Interviewer: What is the target?

Designer: A DUF5655 domain-containing protein from Microbacterium, possibly just one domain of it.

Interviewer: The target sequence is: SGLGGLLFNRRFGRILERRRQLQGRHVQPPASRRVDRSRSADATMVGMNAQSLFPGPLEPVYDAVRAHVLALDHGVIEEFKKTQVSFGLARKFVWLTPLTKTKALLVIDMWRRHDDPMLRNVIQYRPDKFTHQIQVRMAAEVDEISSLGWFKEAAAWGRNEPPDEPVP

The starting minibinder, 70 residues long, is: EEYIDVDDDLFDRYDFYPLENGNPVILISDNQFAVIKNEYDEDGRLYLVVEVYVEEDGKTKVYTKAYSLQ

The two are predicted to dock like this:
């Protein structure tokens, strides 16, 4: 029922347990594989919307992300998936995923690595693709990210437009 | 056994979840998932490392592929 359940489910718990076992660690599994059958199938189709994924305290966060990202380009496509929303142009460049009832994960693809204390992690995916993770709780944090120019830079990634080089 | 193809659409095609250290887990199927991370080799070269875990018949196999980022 709560958003917290979206990020932890039986499959995710099994994944964590299997990884720990294979790495030589023994950890009590969170649940048996006979976990109750009340696990509702995700009969919920792709009809999810903003209010379903980002209720309550998360709504202002989602509204801020959407407002900043859609303003970058008339061609931005917003797509709701089961557990997250994405924004794309020629390719997707921003995702937002609820983590708890009050916290979300903002994921931003950019052409270069940024170094900032707000970043939870950065994964370099390719020589020129850097996926940045930020935990956000308030619209003001999203506004700050926008003020850094990161959404604008991410849209350039989404257009497949490398940054101008200072060259020749 | 099939391996995941790492391309620009990976996060589009699969759900992902961050581990507590920030490395994403990609959920491929009911019996298959991948962990993605950056690792340096002994010479300081950076790689994208994809560890695919496949569960079949109560056994788990791990397949690892590293992609140069240079």
């Amino acid at each position: 029922s709560g958003l917290g359940g979206l990020l932890f489910n039986r499959r995710f718990g099994r994944i964590l347990e299997r990884r720990r076992q294979l790495q030589g660690r023994h950890v009590q599994p969170p649940a048996s594989r006979r976990v109750d059958r009340s696990r509702s199938a995700d009969a919920t189709m792709v009809g999810m919307n903003a209010q379903s994924l980002f209720p309550g305290p998360l709504e202002p966060v989602y509204d801020a992300v959407r407002a900043h990202v859609l303003a970058l380009d008339h061609g931005v496509i917003e797509e709701f998936k089961k557990t997250q929303v994405s924004f794309g142009l020629a390719r997707k460049f921003v995702w937002l995923t609820p983590l708890t009832k009050t916290k979300a994960l903002l994921v931003i693809d950019m052409w270069r690595r940024h170094d900032d204390p707000m970043l939870r992690n950065v994964i370099q995916y390719r020589p020129d693709k850097f996926t940045h993770q930020i935990q956000v709780r308030m619209a003001a944090e999203v506004d700050e990210i926008s003020s850094l120019g990161w959404f604008k830079e991410a849209a350039a990634w989404g257009r497949n437009e490398p940054p101008d080089e200072p060259v020749p | 056994e099939e391996y995941i193809d790492v391309d620009d659409d990976l996060f589009d095609r699969y759900d992902f979840y961050p581990l507590e250290n920030g490395n994403p887990v990609i959920l491929i199927s009911d019996n298959q998932f991948a962990v993605i991370k950056n690792e340096y080799d002994e010479d300081g070269r950076l790689y994208l490392v994809v560890e695919v875990y496949v569960e079949e018949d109560g056994k788990t196999k791990v397949y690892t592929k590293a992609y140069s980022l240079q």

Where does it sit?

Designer: Mainly against the target's strands, around Trp95, Leu105 and Ile123 to Arg126, with basic residues such as Arg91 and Lys129 alongside. The structures and binding effects here, however believable, are computed rather than measured.

Interviewer: The first step is L10V+L69D. In the binder's loops, Leu10 rests on target Tyr125, and Leu69 on Gln124 and Arg126. Would ordering this give me a better binder?

Designer: No, a worse one is predicted. Val10 has no stable contact, and Asp69 lies against target Arg126 and Pro127 but leaves Gln124. Burying a charge in place of leucine may be costly, though either mutation could be responsible.

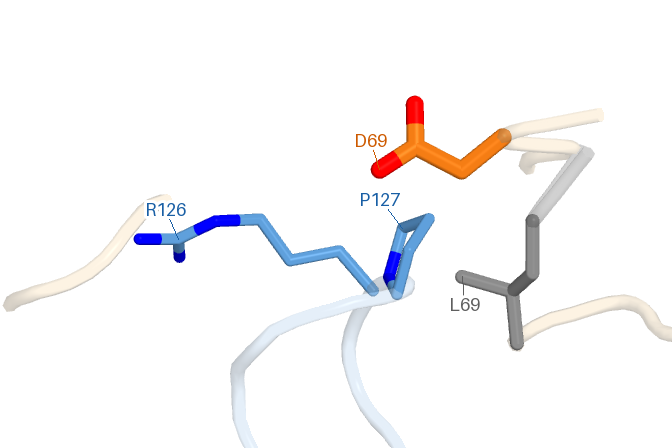
L69D near target Arg126 and Pro127, with the old binder overlaid on the new pose; old side chains are gray, new ones orange and target residues blue. Each close-up shows one of several predicted models, with close polar atoms joined by dashes; the text goes by what most predictions agree on, which may be fewer bonds.

Interviewer: What would you expect from L48F+L69W? Leu48, on the binder's fourth strand, touches target Tyr125, and Leu69 touches Gln124 and Arg126.

Designer: Expect roughly unchanged binding. Phe48 adds target Ile123 and Trp69 spans Gln124 to Pro127, but binder Asp8 loses its salt bridge to Arg91. Gains and losses may cancel.

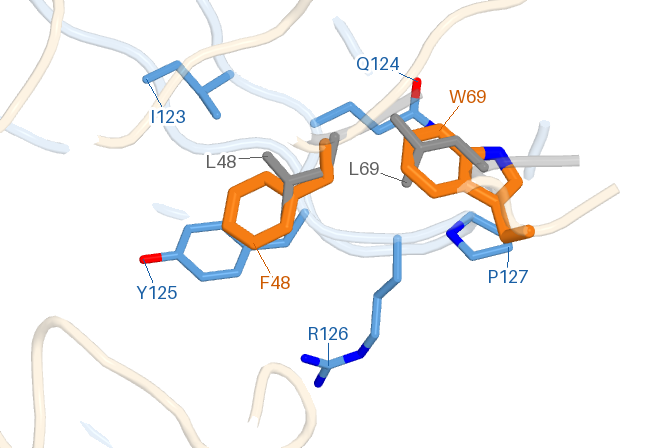
L48F+L69W beside target Ile123 to Pro127.

Interviewer: How does L10F+F11Y+P18Y look? Leu10 meets target Tyr125. Phe11 meets Trp95 and Tyr125, with a backbone hydrogen bond to Lys81. Pro18, on the first strand, touches Leu105.

Designer: Promising: predicted binding improves, making this the best design so far. Phe10 stays on target Tyr125. Tyr11 keeps both aromatic partners and trades the Lys81 bond for one to Tyr125. Tyr18 covers Thr97, Leu105 and Gln133, plausibly filling space proline cannot reach, but no mutation can take sole credit.

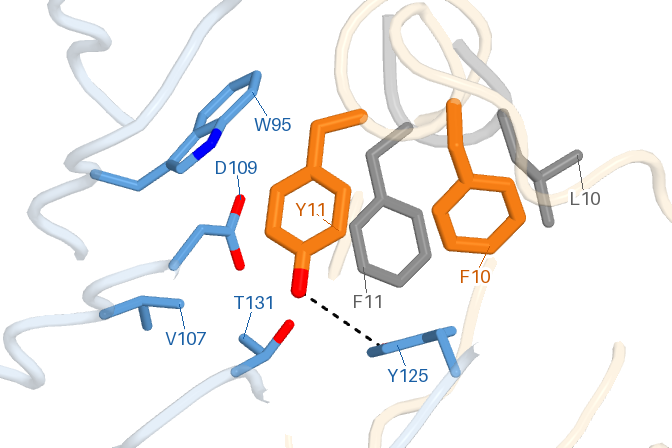
L10F+F11Y with target Trp95, Val107 and Tyr125.

Interviewer: Take D7S+D30L+N38Q. Loop residue Asp7 grazes target Arg126 and Lys129, while Asp30 has no regular partner. Asn38, on the third strand, lies against Ile123 and Gln124 and hydrogen-bonds to the latter's backbone. Better or worse than the best design so far?

Designer: Worse; predicted binding drops, and the binder docks differently. Ser7 only grazes target Arg126, Leu30 finds no partner, and Gln38 bonds to the backbone of Val122 and Gln124. The longer amide may disturb the fit, or the lost negative charges may matter on this basic surface.

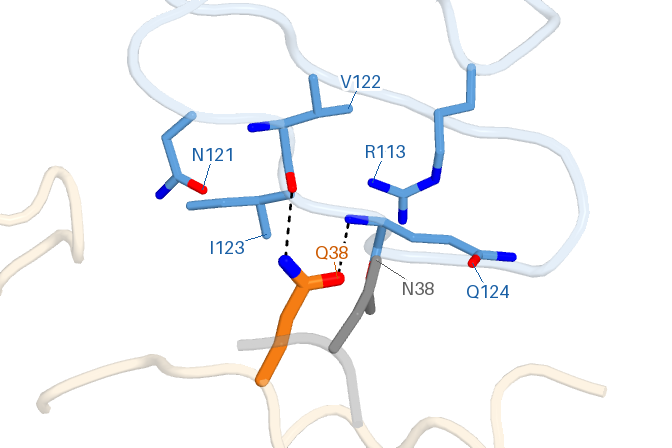
N38Q beside target Val122, Ile123 and Gln124.

Interviewer: Is Q32H+F33L bad news? Both positions are on the third strand, without lasting target contact.

Designer: No, the prediction is neutral. His32 stays free, while Leu33 reaches target Ile15 and Leu16. That hydrophobic contact on a helix apparently adds little.

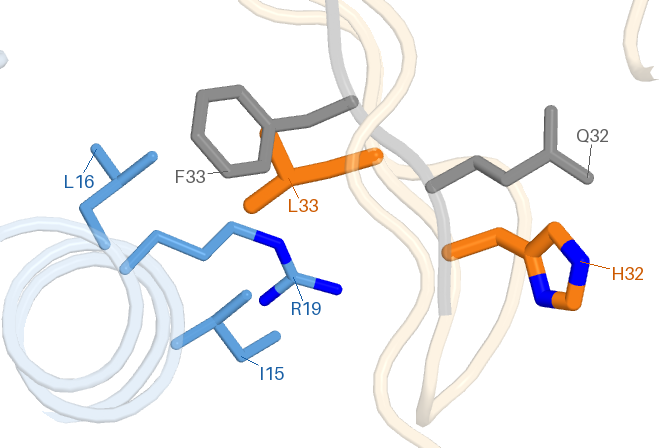
Q32H+F33L near target Ile15, Leu16 and Arg19.

Interviewer: Does Y18K+F33V+L46I favor binding or disfavor it? Tyr18 covers target Thr97, Leu105 and Gln133, Phe33 has no consistent partner, and Leu46, on the fourth strand, touches Gln124.

Designer: It heavily disfavors it in the prediction. No reliable pose emerges, so there are no contacts to read. Lysine may be unwelcome beside target Leu105 and Arg120, but the other mutations could contribute.

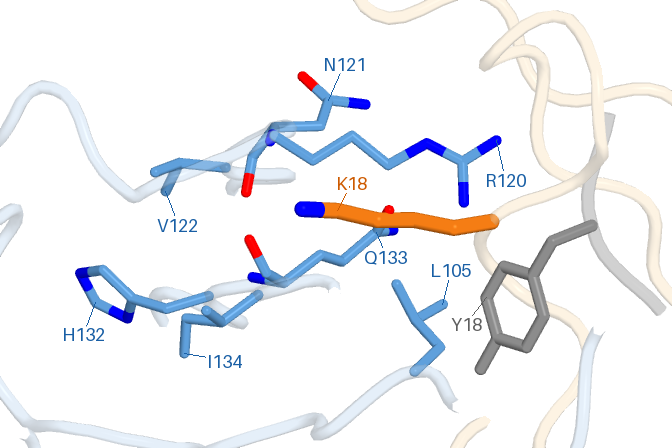
Y18K overlaid on the earlier pose, near target Leu105, Arg120 and Gln133.

Interviewer: Would Y18M+L27P give me a better binder? Tyr18 has those same three partners, and Leu27, on the second strand, rests on target Arg19.

Designer: No, a worse one is expected. Met18 keeps target Leu105 and Gln133 but loses Thr97, and Pro27 just brushes Phe12. Methionine may cover less than the ring, and proline lacks the backbone NH that strands use for pairing.

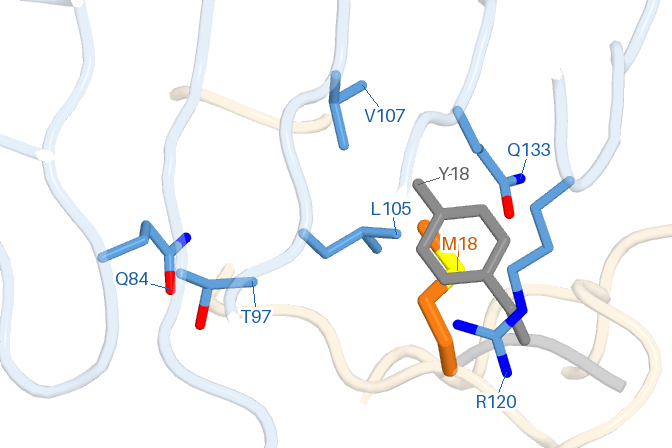
Y18M with target Thr97, Leu105 and Gln133.

Interviewer: What would you expect from F10L alone? Phe10 sits against target Tyr125.

Designer: Expect stronger binding, probably, and this becomes the best design so far. The restored leucine makes no persistent contact, but binder Asp8 gains a salt bridge to target Lys129. Perhaps the smaller side chain lets the loop settle better.

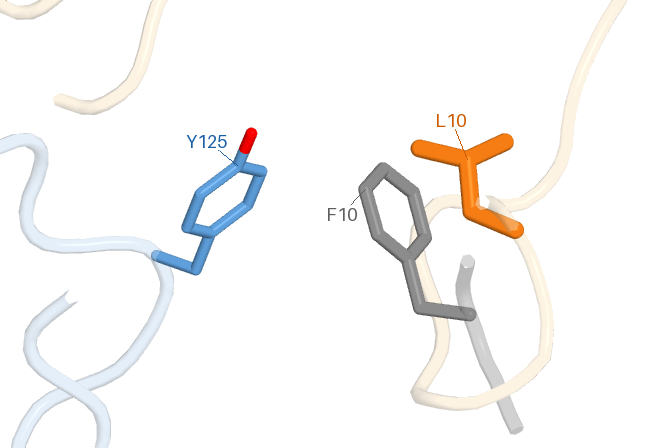
F10L beside target Tyr125.

Interviewer: How does P24S+L48I+Q70N look? Pro24, on the second strand, rests on target Ile123, Leu48 rests on Tyr125, and terminal Gln70 skims Pro127.

Designer: Poor; modelled binding deteriorates sharply. Ser24 hydrogen-bonds to target Tyr125 but gives up Ile123, Ile48 stays on Tyr125, and Asn70 is free. Backbone bonds to target Lys81 and Arg120 are lost, although others form. Losing proline's rigid, nonpolar fit is one possible cause.

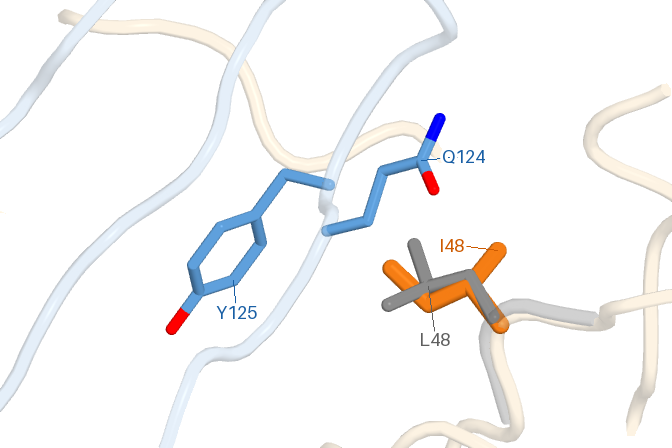
L48I near target Gln124 and Tyr125, with the old binder overlaid on the new pose.

Interviewer: I'm considering F33Q. Phe33 has no settled target contact here. Better or worse?

Designer: Much worse by prediction, with a different pose. Gln33 has no settled contact either, so contacts don't explain it. A hydrophobic residue here may support the binder's fold or its approach to the target's helices.

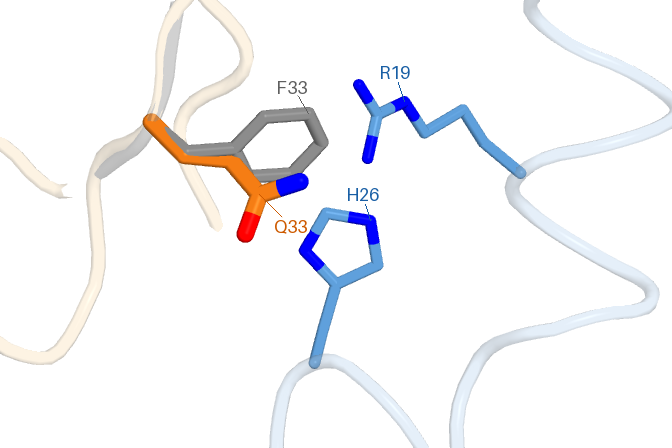
F33Q near target Arg19 and His26, with the old binder overlaid on the new pose.

Interviewer: Is E42D bad news? Glu42 is in a loop and doesn't engage the target.

Designer: No, it's predicted to be neutral. Asp42 keeps the charge and also stays clear, so little changes at the interface.

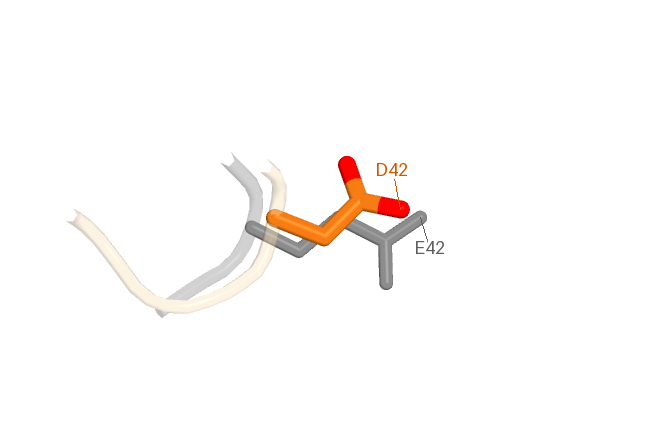
E42D, with the old binder overlaid on the new pose and no target residue close enough to draw.

Interviewer: Does D8L+F16L+N38S favor binding? Loop residue Asp8 forms salt bridges with target Arg91, Arg126 and Lys129. Phe16, on the first strand, brushes Thr83, Gln84 and Tyr125. Asn38 contacts Ile123 and holds Gln124's backbone.

Designer: The prediction strongly disfavors it, and no trustworthy pose remains. Leucine cannot pair with that positive cluster, and serine may be too short for Gln124's backbone. I can't apportion the damage among the three.

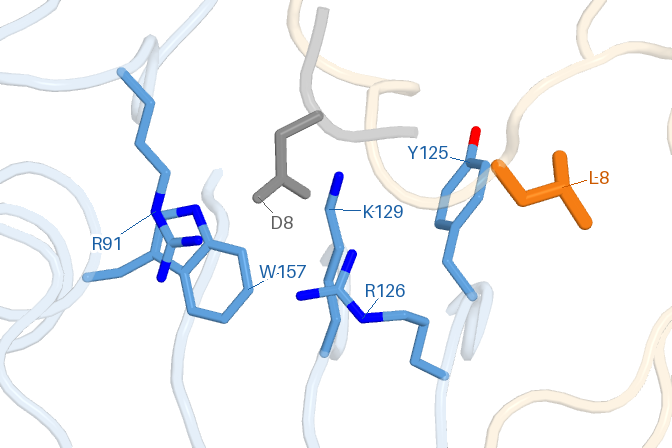
D8L overlaid on the earlier pose, near target Arg91, Arg126 and Lys129.

Interviewer: Would ordering Y17W give me a better binder? Tyr17, on the first strand, leans on target Thr83.

Designer: No, an equivalent one is predicted. Trp17 only skims target Thr97 and Pro98, so the larger ring seems to find no pocket.

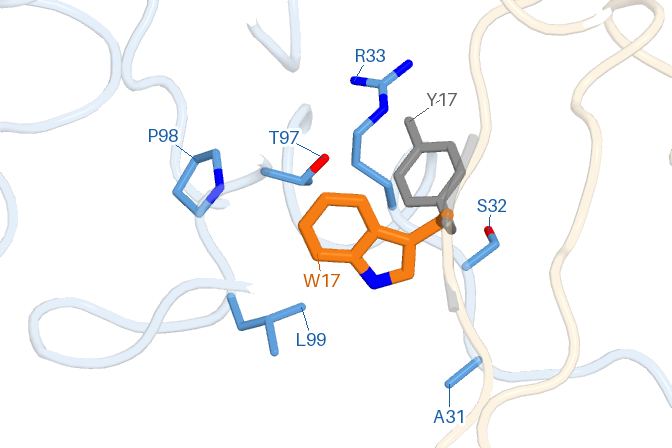
Y17W near target Thr97 and Pro98, with the old binder overlaid on the new pose.

Interviewer: What would you expect from Y11F+Q70V? Tyr11 lies on target Trp95 and hydrogen-bonds to Tyr125, while Gln70 skims Pro127.

Designer: Expect stronger binding; this is now the best design so far. Phe11 nestles against target Trp95 and Tyr125 and regains its backbone bond to Lys81. Binder Tyr14 and Phe16 add backbone bonds to Lys81 and Gln84. Dropping the hydroxyl may seat the loop better, though Val70, despite lacking a stable contact, could contribute.

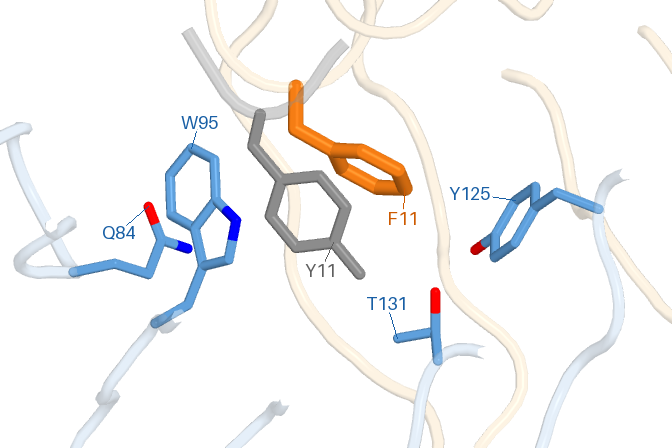
Y11F with target Gln84, Trp95 and Tyr125.

Interviewer: How does Y14Q+D15Y look? In that loop, Tyr14's backbone bonds to target Lys81, and Asp15 forms a salt bridge with Lys82.

Designer: Very poor; computed binding falls steeply. Gln14's backbone bonds to target Thr83 instead, and Tyr15 hardly reaches Thr83. Binder Val6, Asp8 and Phe11 also lose contacts, suggesting the loop slips, perhaps for want of the Lys82 bridge.

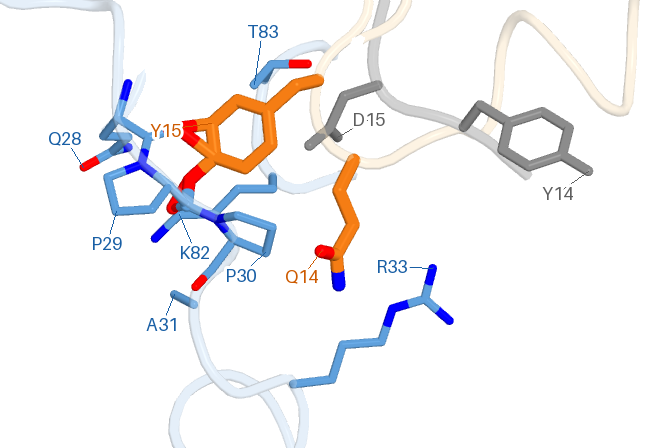
Y14Q+D15Y near target Lys82 and Thr83.

Interviewer: Is F33W+L48M better or worse? Phe33 now rests on target Phe12 and Ile15, and Leu48 on Tyr125.

Designer: Neither, it's predicted to be about the same. Trp33 merely grazes target Arg19, Met48 keeps Tyr125, and binder Leu46 leaves Gln124. Both positions seem to tolerate other sizeable hydrophobic side chains.

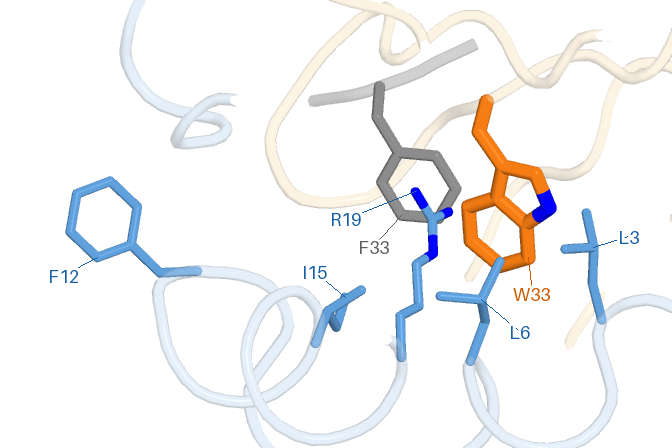
F33W near target Phe12, Ile15 and Arg19.

Interviewer: Which design is best overall?

Designer: The one from the Y11F+Q70V step: EEYIDVDDDLFDRYDFYYLENGNPVILISDNQFAVIKNEYDEDGRLYLVVEVYVEEDGKTKVYTKAYSLV

It is predicted to bind far better than the start, with a confidently modelled interface. Positions 10 and 11 have reverted, leaving only P18Y+Q70V. Tyr18, now against target Leu105, Val107 and Gln133, is the likelier contributor, though it is never changed alone.

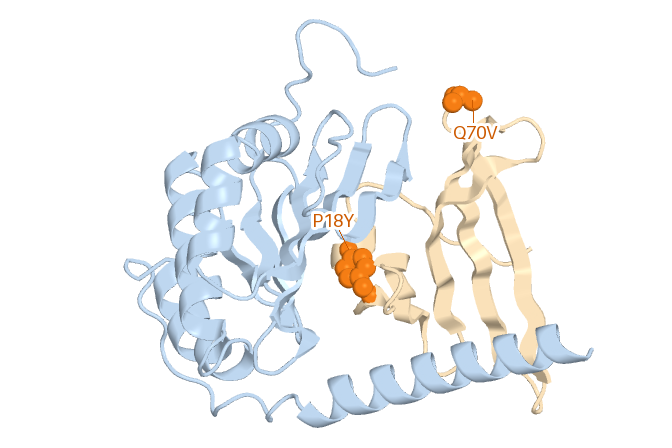
The final complex, with the target pale blue, the binder pale orange and side chains that differ from the start as orange spheres.

Interviewer: So what does this target want from a binder?

Designer: The predictions favor nonpolar cover for target Tyr125, supplied by binder Val6, Phe11, Ile36 and Leu48, with Phe11 also meeting Trp95. They favor an aromatic ring at binder position 18 over target Leu105, and acidic side chains at 8 and 15 facing the basic cluster and Lys82. Binder Pro24 and Asn38 suit target Ile123 and Gln124, while position 33 seems to need a sizeable hydrophobic residue.

They argue against glutamine at 33 and phenylalanine at 10, each judged from a single mutation. Less certainly, since these come in combinations, avoid removing those acids, replacing Tyr18, Pro24 or Asn38, or putting proline at 27. Extra bulk at 17, 48 or 69 brings no predicted gain.